Side-chain swaps in a minibinder against a bacterial hydrogenase maturation protease

The target was a bacterial hydrogenase maturation protease with the sequence: MTSNATPFTVQLRSDGYLVLPVSLAQRFFPADTLLAMPRGNELWLLPTRGPGGGGLLLKQRNPAGDRSVLVREVLHDDGPTGDLPAFWDDERGALRVALVPASSMTTQMTTHSFTDIS

The starting design was a 92-residue minibinder: PTREEILERYRRYFLRRYLPGLIRAARRYIPDPRDQRRALRRQLAEFEVELAEFVFDGEGRPYPEPIILNNLRKMHRNLAGRIRAIGERLRQ

A model of the two together, with the target as the first chain:
């Protein structure tokens, strides 16, 4: 991939919570609900339509408005903890989180493209 | 107050404030009273599993109350919506 876009960063905590920064959550998950699906070495997060639409509820985590969602049952504690890169897949309508060890971040980059999607 | 006392306070708040609405949703959308009770038990069990995460951060400190109340309100809307979806599926 030769994109100049900086991927988003999400945090997978050792307690099994995935933390989404407020700006990312507001942009892609405005209804505070999503489906989480493991796919290979990725976790796919698909926004859903909100109350009654199914999926997992994003909880407010702090006064800044960061969101969290418990993904232990989906991942069974298999994913690497810490900061993980994520990118929005417009064709699939999903935020794709790479479940990679932090030591694999050789493309840590300096690019941003996620703010262009609304 | 202890961790358990704080949890019990918000459990009681949720049930007092929102359980009547969940019961109304079950009665409105689910024809069979037996299925109504089953749906309510299921949604309340999910609430019980997650309550501590609505109230405490990862360091065991309670969130500020406005955050807790906001998260409980969102959970109520979500559970009521799931009851509605169950009813729609049962009618098909």
């Amino acid at each position: 991939m030769t994109s100049n876009a900086t991927p988003f960063t999400v945090q997978l905590r050792s307690d099994g919570y995935l933390v989404l920064p407020v700006s990312l959550a507001q942009r892609f998950f405005p209804a505070d609900t999503l489906l989480a699906m493991p796919r290979g070495n990725e976790l796919w997060l698909l926004p859903t339509r909100g109350p009654g639409g199914g999926g997992l509820l994003l909880k407010q985590r702090n006064p800044a408005g960061d969101r969290s969602v418990l993904v232990r049952e989906v991942l069974h504690d298999d994913g690497p903890t810490g900061d993980l890169p994520a990118f929005w897949d417009d064709e699939r309508g999903a935020l794709r989180v790479a479940l990679v060890p932090a030591s694999s971040m050789t493309t840590q980059m300096t690019t941003h493209s996620f703010t262009d999607i609304s | 107050p202890t961790r358990e006392e704080i949890l019990e306070r918000y459990r009681r708040y949720f049930l007092r404030r929102y359980l009547p609405g969940l019961i109304r949703a079950a009665r409105r959308y689910i024809p069979d009273p037996r299925d109504q009770r089953r749906a309510l038990r299921r949604q309340l069990a999910e609430f019980e599993v997650e309550l501590a995460e609505f109230v405490f951060d990862g360091e065991g400190r309670p969130y500020p109350e406005p955050i807790i109340l906001n998260n409980l309100r969102k959970m109520h809307r979500n559970l009521a919506g799931r009851i509605r979806a169950i009813g729609e599926r049962l009618r098909q």

All structures and effects reported here were predicted by computation rather than measured, and real binding may differ.

The first mutant changed Phe54 to Tyr in the binder's second helix, where the phenyl ring lay against target Lys59. The swap was predicted to render the binder less sticky than the starting design, which served as the baseline. No reliable bound arrangement emerged, suggesting that an added hydroxyl was poorly tolerated here.

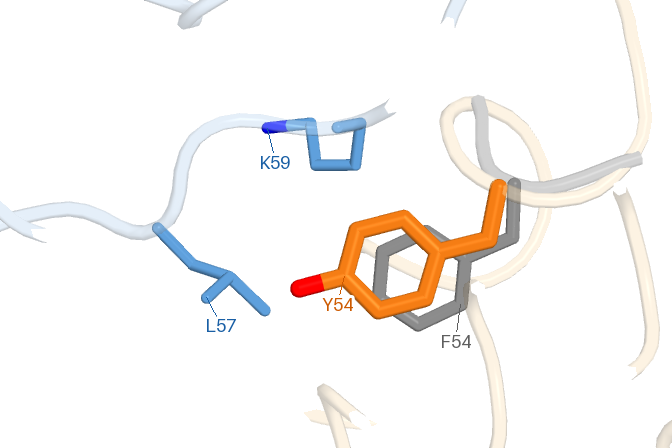
Phe54 to Tyr near target Leu57 and Lys59, with the old side chain in gray, the new one in orange and target residues in blue. Each close-up shows one of several predicted models, with close polar atoms joined by dashes; the text goes by what most predictions agree on, which may be fewer bonds.

Arg82 to Ala, in the binder's third helix, removed a side chain that hydrogen-bonded to the backbone of target Gly55. Predicted affinity showed no real departure from the baseline, and the swap was not kept. Alanine only grazed target Gly52, so the hydrogen bond appeared dispensable.

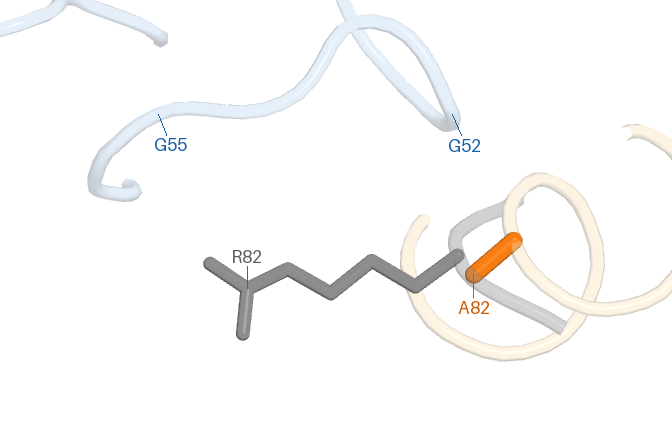
Arg82 to Ala near target Gly52 and Gly55.

Phe54 to Gln replaced the ring beside target Lys59 with a flexible amide. In the model, this seemed to diminish affinity. The binder could not be placed with confidence, and together with the tyrosine result this suggested a preference for a nonpolar partner beside the lysine's hydrocarbon stem.

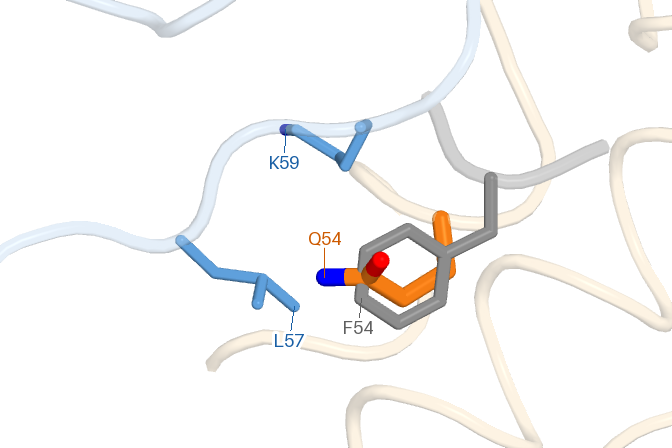
Phe54 to Gln near target Leu57 and Lys59.

Arg77 to Ile altered a third-helix residue that rested on target Pro51. For this mutant, computed binding was lower. The complex was too uncertain for contacts to explain why, although a short, branched side chain may have lacked arginine's reach.

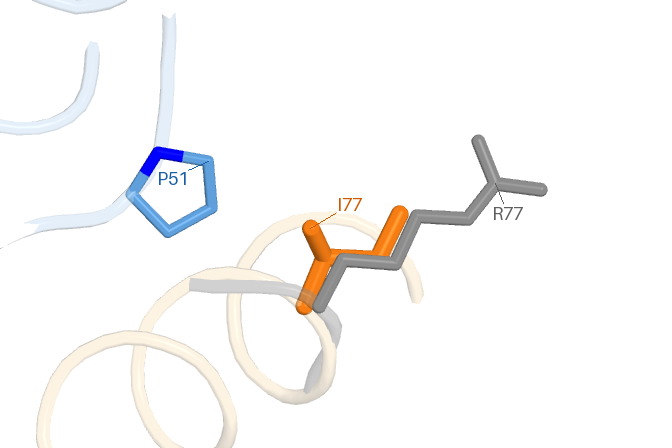
Arg77 to Ile near target Pro51.

Asn71 to Leu replaced a third-helix amide that touched target Lys59 and Gln60 and hydrogen-bonded to the latter's backbone. The swap was expected to make the binder less sticky. No dependable docking resulted, plausibly because leucine, though similar in size, cannot form that bond.

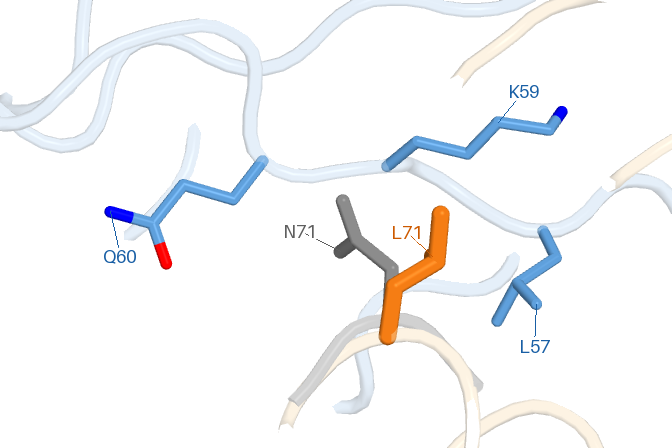
Asn71 to Leu, laid onto the earlier design's pose, near target Leu57, Lys59 and Gln60.

Gly81 to Ser added a small polar side chain where the third helix skimmed target Pro51 and Gly52. Predicted affinity declined from the baseline. The binder's placement became uncertain, perhaps because a hydroxyl was ill suited to this close approach to the proline ring.

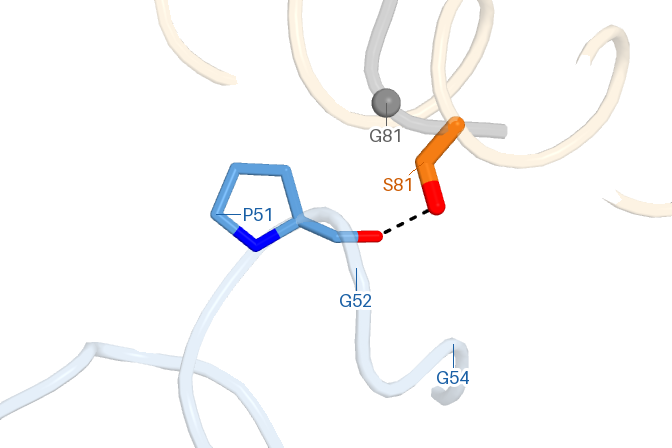
Gly81 to Ser near target Pro51, Gly52 and Gly54.

The next mutant combined Glu46 to Ile, Phe54 to Met and Gly81 to Ala. Binder Glu46, in the second helix, had no lasting target contact, while Phe54 met target Lys59 and Gly81 skimmed target Pro51 and Gly52. The combination seemed to enhance modelled affinity and became the baseline.

Ile46 still had no steady partner, Met54 kept the contact with target Lys59, and Ala81 settled against target Pro51. Binder Glu50 gained a hydrogen bond to target Tyr17 and contact with Lys59, and binder Glu53 gained a salt bridge to target Arg13. Binder Lys74 lost its hydrogen bond to the backbone of target Leu58. A flexible nonpolar methionine and an added methyl group may have seated the helices better, but no swap could be credited alone.

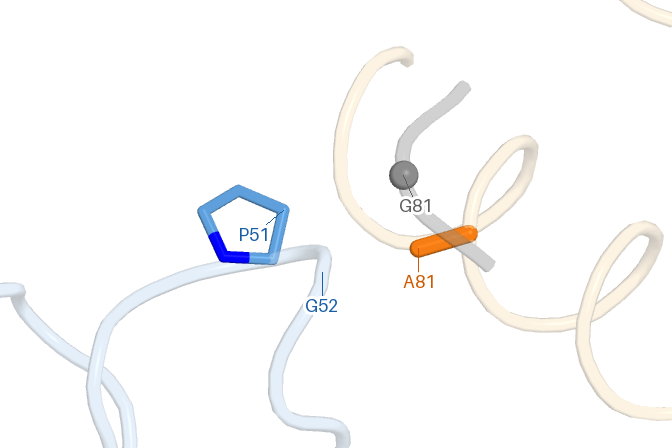
Gly81 to Ala near target Pro51 and Gly52.

Glu53 to Ala, Ile67 to Phe and Met75 to Trp were tested together. In the second helix, Glu53 formed salt bridges with target Arg13 and Arg61, hydrogen-bonded to Ser68 and touched Tyr17 and Lys59. In the third, Ile67 lay against target Gln60, Asn62 and Pro63, and Met75 against target Leu57. Predicted binding was far lower. No credible complex formed, which could reflect the lost charge, crowding by the larger rings, or both.

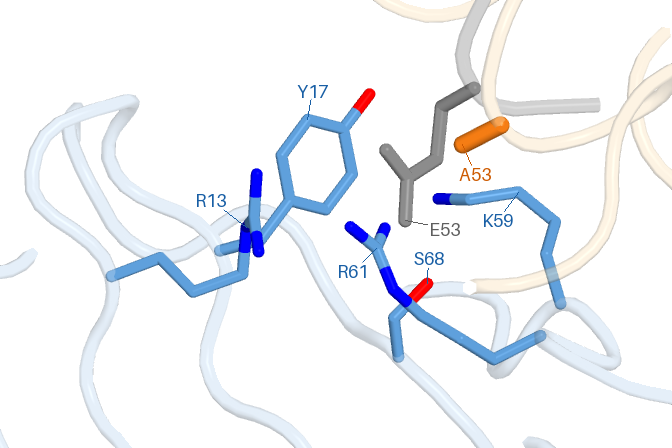
Glu53 to Ala near target Arg13, Tyr17, Lys59, Arg61 and Ser68.

Asn78 to Val changed a third-helix residue that touched target Leu57. The swap rendered the modelled binder less sticky. Valine still reached that leucine, but binder Glu50 no longer rested against target Lys59. A side chain that branches next to the backbone may have fitted this helical site poorly.

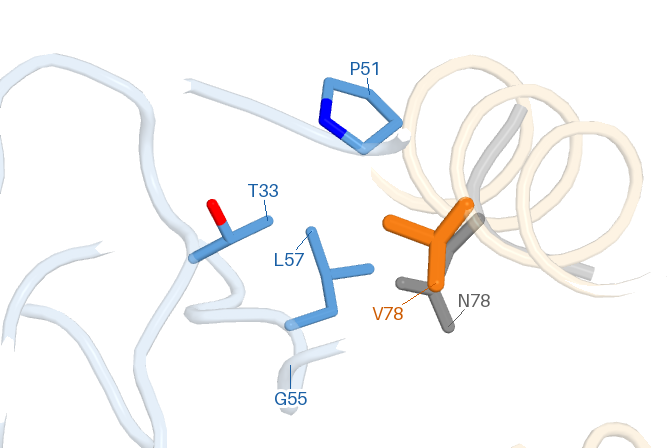
Asn78 to Val near target Thr33, Pro51, Gly55 and Leu57.

Glu53 to Asp, Gly58 to Ala and Ala81 to Thr came next. Binder Glu53 bridged target Arg13 and Arg61, the loop residue Gly58 brushed target Arg61, and Ala81 sat on target Pro51. Computed affinity declined sharply from the baseline. The bound geometry was unresolved. Aspartate may have been too short or threonine too bulky, but the swaps' effects could not be separated.

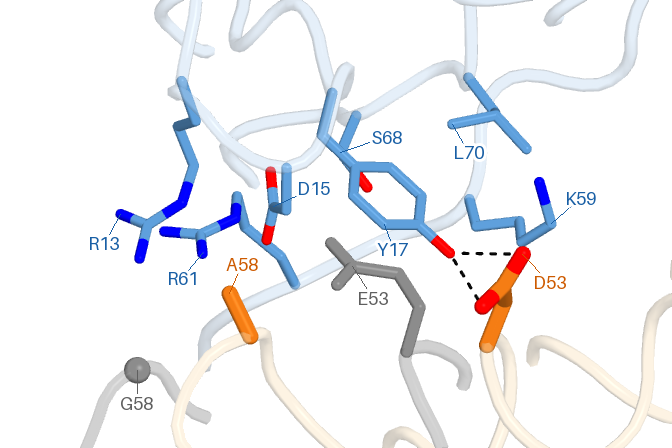
Glu53 to Asp and Gly58 to Ala near target Arg13, Asp15, Tyr17, Arg61 and Ser68.

Glu53 to Gln, made alone, kept the shape of the side chain between target Arg13 and Arg61 while removing its charge. This seemed to diminish predicted affinity greatly. The binder found no reliable placement, implying that attraction to the arginines outweighed any repulsion from nearby target Asp15.

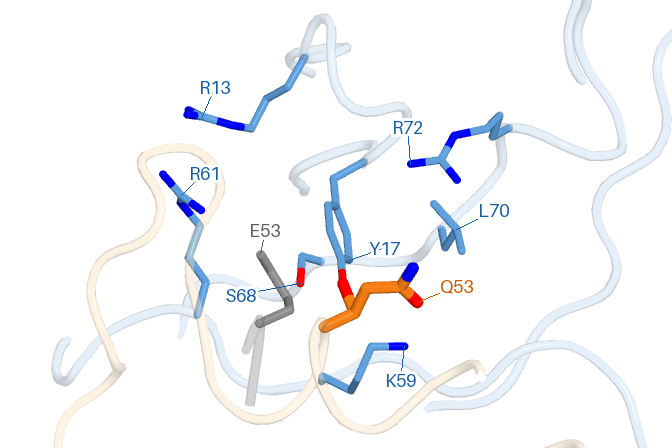
Glu53 to Gln near target Arg13, Tyr17, Arg61 and Ser68.

Asn78 to His put an imidazole ring in place of the amide touching target Leu57. For this swap, predicted binding was far higher, and the mutant became the baseline. Histidine contacted both Leu56 and Leu57 of the target. Its flat ring probably covered this patch better than asparagine or valine, so reach and shape appeared to matter more than hydrophobicity alone.

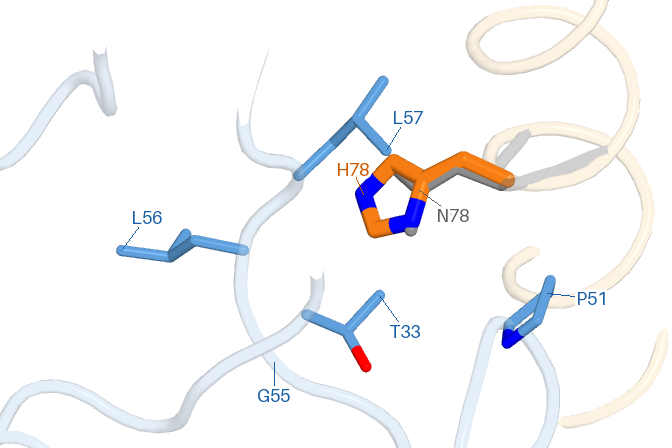
Asn78 to His near target Pro51, Gly55, Leu56 and Leu57.

Another mutant joined Asp57 to Glu, Ile67 to Asn and Lys74 to Ile. Binder Asp57, in the loop, grazed target Arg61, and Ile67 met target Gln60 and Pro63. Lys74, in the third helix, paired with target Asp32, touched Leu57 and was again hydrogen-bonded to the Leu58 backbone. These swaps were predicted to render the binder far less sticky.

The binder shifted on the target. Its Glu57 formed salt bridges with target Arg13 and Arg61, Asn67 bonded to the backbone of target Asn62, and Ile74 lay against target Asp32. Meanwhile, binder Glu53 lost its bridge to target Arg13, and Glu50 lost its bond to target Tyr17 and contact with Leu70. The new glutamate may have competed for the site held by Glu53, though the other swaps could also have contributed.

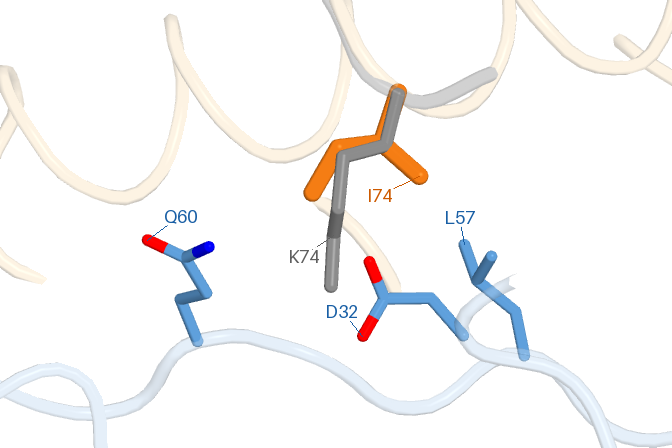
Lys74 to Ile, with the old binder laid onto the new pose, near target Asp32, Leu57 and Gln60.

Glu53 to Gln was then tested with His78 present, in a baseline where the glutamate still bridged target Arg13 and Arg61. Expected affinity showed a steep decline. Once more no trustworthy complex emerged, reinforcing the inference that this position needed a negative charge.

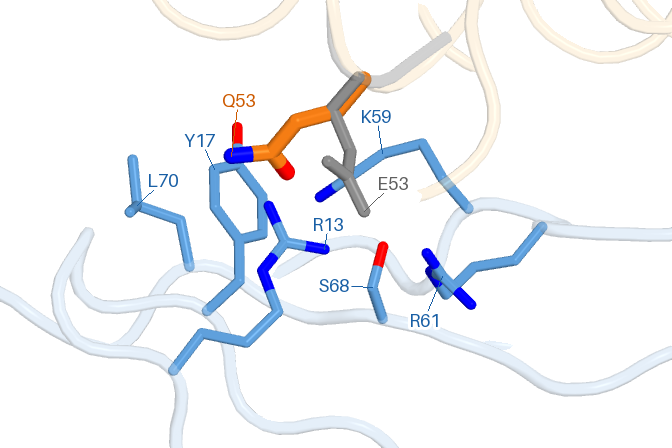
Glu53 to Gln, laid onto the earlier design's pose, near target Arg13, Tyr17, Arg61 and Ser68.

Val49 to Phe, Pro64 to Lys and Arg77 to Gln altered residues with only glancing contacts. Second-helix Val49 lay near target Tyr17, Leu70 and Arg72, loop residue Pro64 near target Pro63, and Arg77 near target Pro51. Together they seemed to diminish computed affinity severely. Phe49 pressed against target Leu70 and Arg72, Gln77 met target Pro51, and Lys64 had no stable partner. These contacts did not explain so large a loss.

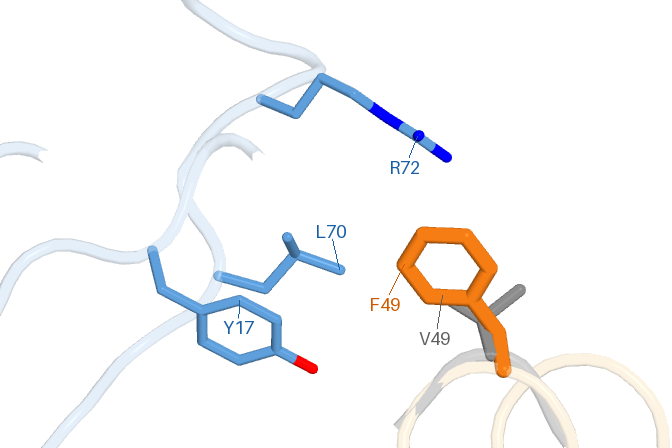
Val49 to Phe near target Tyr17, Leu70 and Arg72.

Tyr63 to Leu changed a binder loop residue that lay against target Arg61 and Asn62 and hydrogen-bonded to the Arg61 backbone. Modelled binding was far higher, and the swap entered the baseline. Leucine kept both neighbors without the hydrogen bond, and binder Pro64 now rested on target Pro63. The smaller side chain may have let the two loops fit more closely.

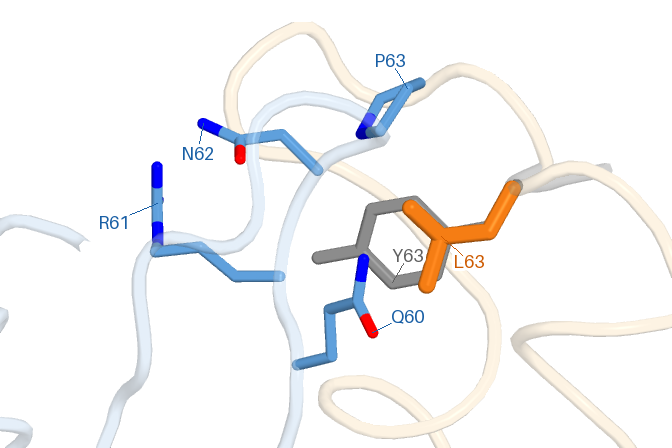
Tyr63 to Leu near target Gln60, Arg61, Asn62 and Pro63.

Lys74 to Gln neutralized a residue that paired with target Asp32, touched Leu57 and bonded to the Leu58 backbone, close to the target's positively charged Arg67. The swap left the binder about as sticky in the prediction and was not kept. Glutamine retained only the Leu57 contact, so relief of charge repulsion may have offset the lost polar bonds.

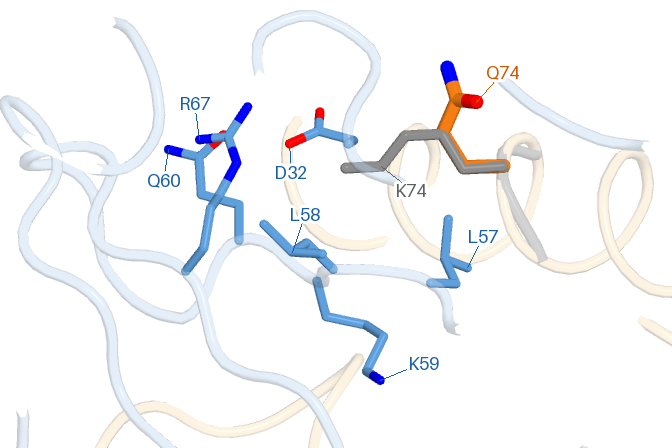
Lys74 to Gln near target Asp32, Leu57, Leu58 and Arg67.

The best design overall carried Glu46 to Ile, Phe54 to Met, Tyr63 to Leu, Asn78 to His and Gly81 to Ala. It had a confidently modelled interface and was predicted to bind far better than the starting design. Its sequence was: PTREEILERYRRYFLRRYLPGLIRAARRYIPDPRDQRRALRRQLAIFEVELAEMVFDGEGRPLPEPIILNNLRKMHRHLAARIRAIGERLRQ

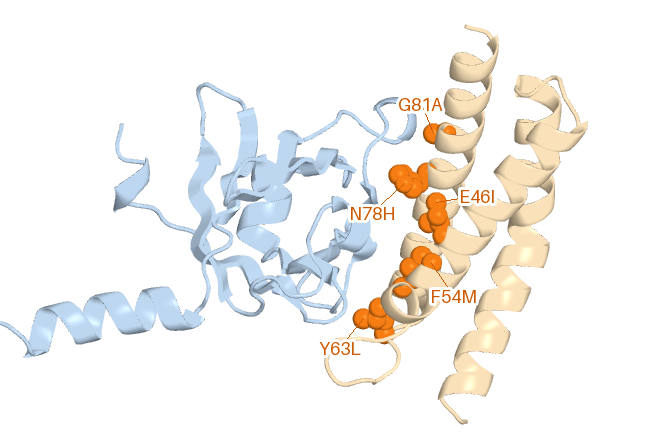
The final complex, with the target in pale blue, the binder in pale orange and side chains that differ from the start as orange spheres.

Taken together, the predictions favored a binder whose second helix presented acidic side chains to the target's basic patch. Glutamate at binder position 53, bridging target Arg13 and Arg61, was the clearest requirement. Binder Glu50 also engaged target Tyr17 and Lys59, though it was never varied. The largest predicted gains came from histidine at position 78, across target Leu56 and Leu57, and leucine at position 63, against target Arg61 and Asn62.

The predictions also favored keeping binder Asn71 for its bond to the target backbone and Arg77 beside target Pro51. More tentatively, they favored a nonpolar residue at position 54 and a small nonpolar one at 81. Binder Ile67 and Met75 supplied further nonpolar contact but were never tested singly, while the polar bonds of Lys74 and Arg82 appeared expendable. The binder changes to avoid were neutralizing Glu53, adding polar groups at 54 or 81, and placing the branched nonpolar residues leucine at 71, isoleucine at 77 or valine at 78.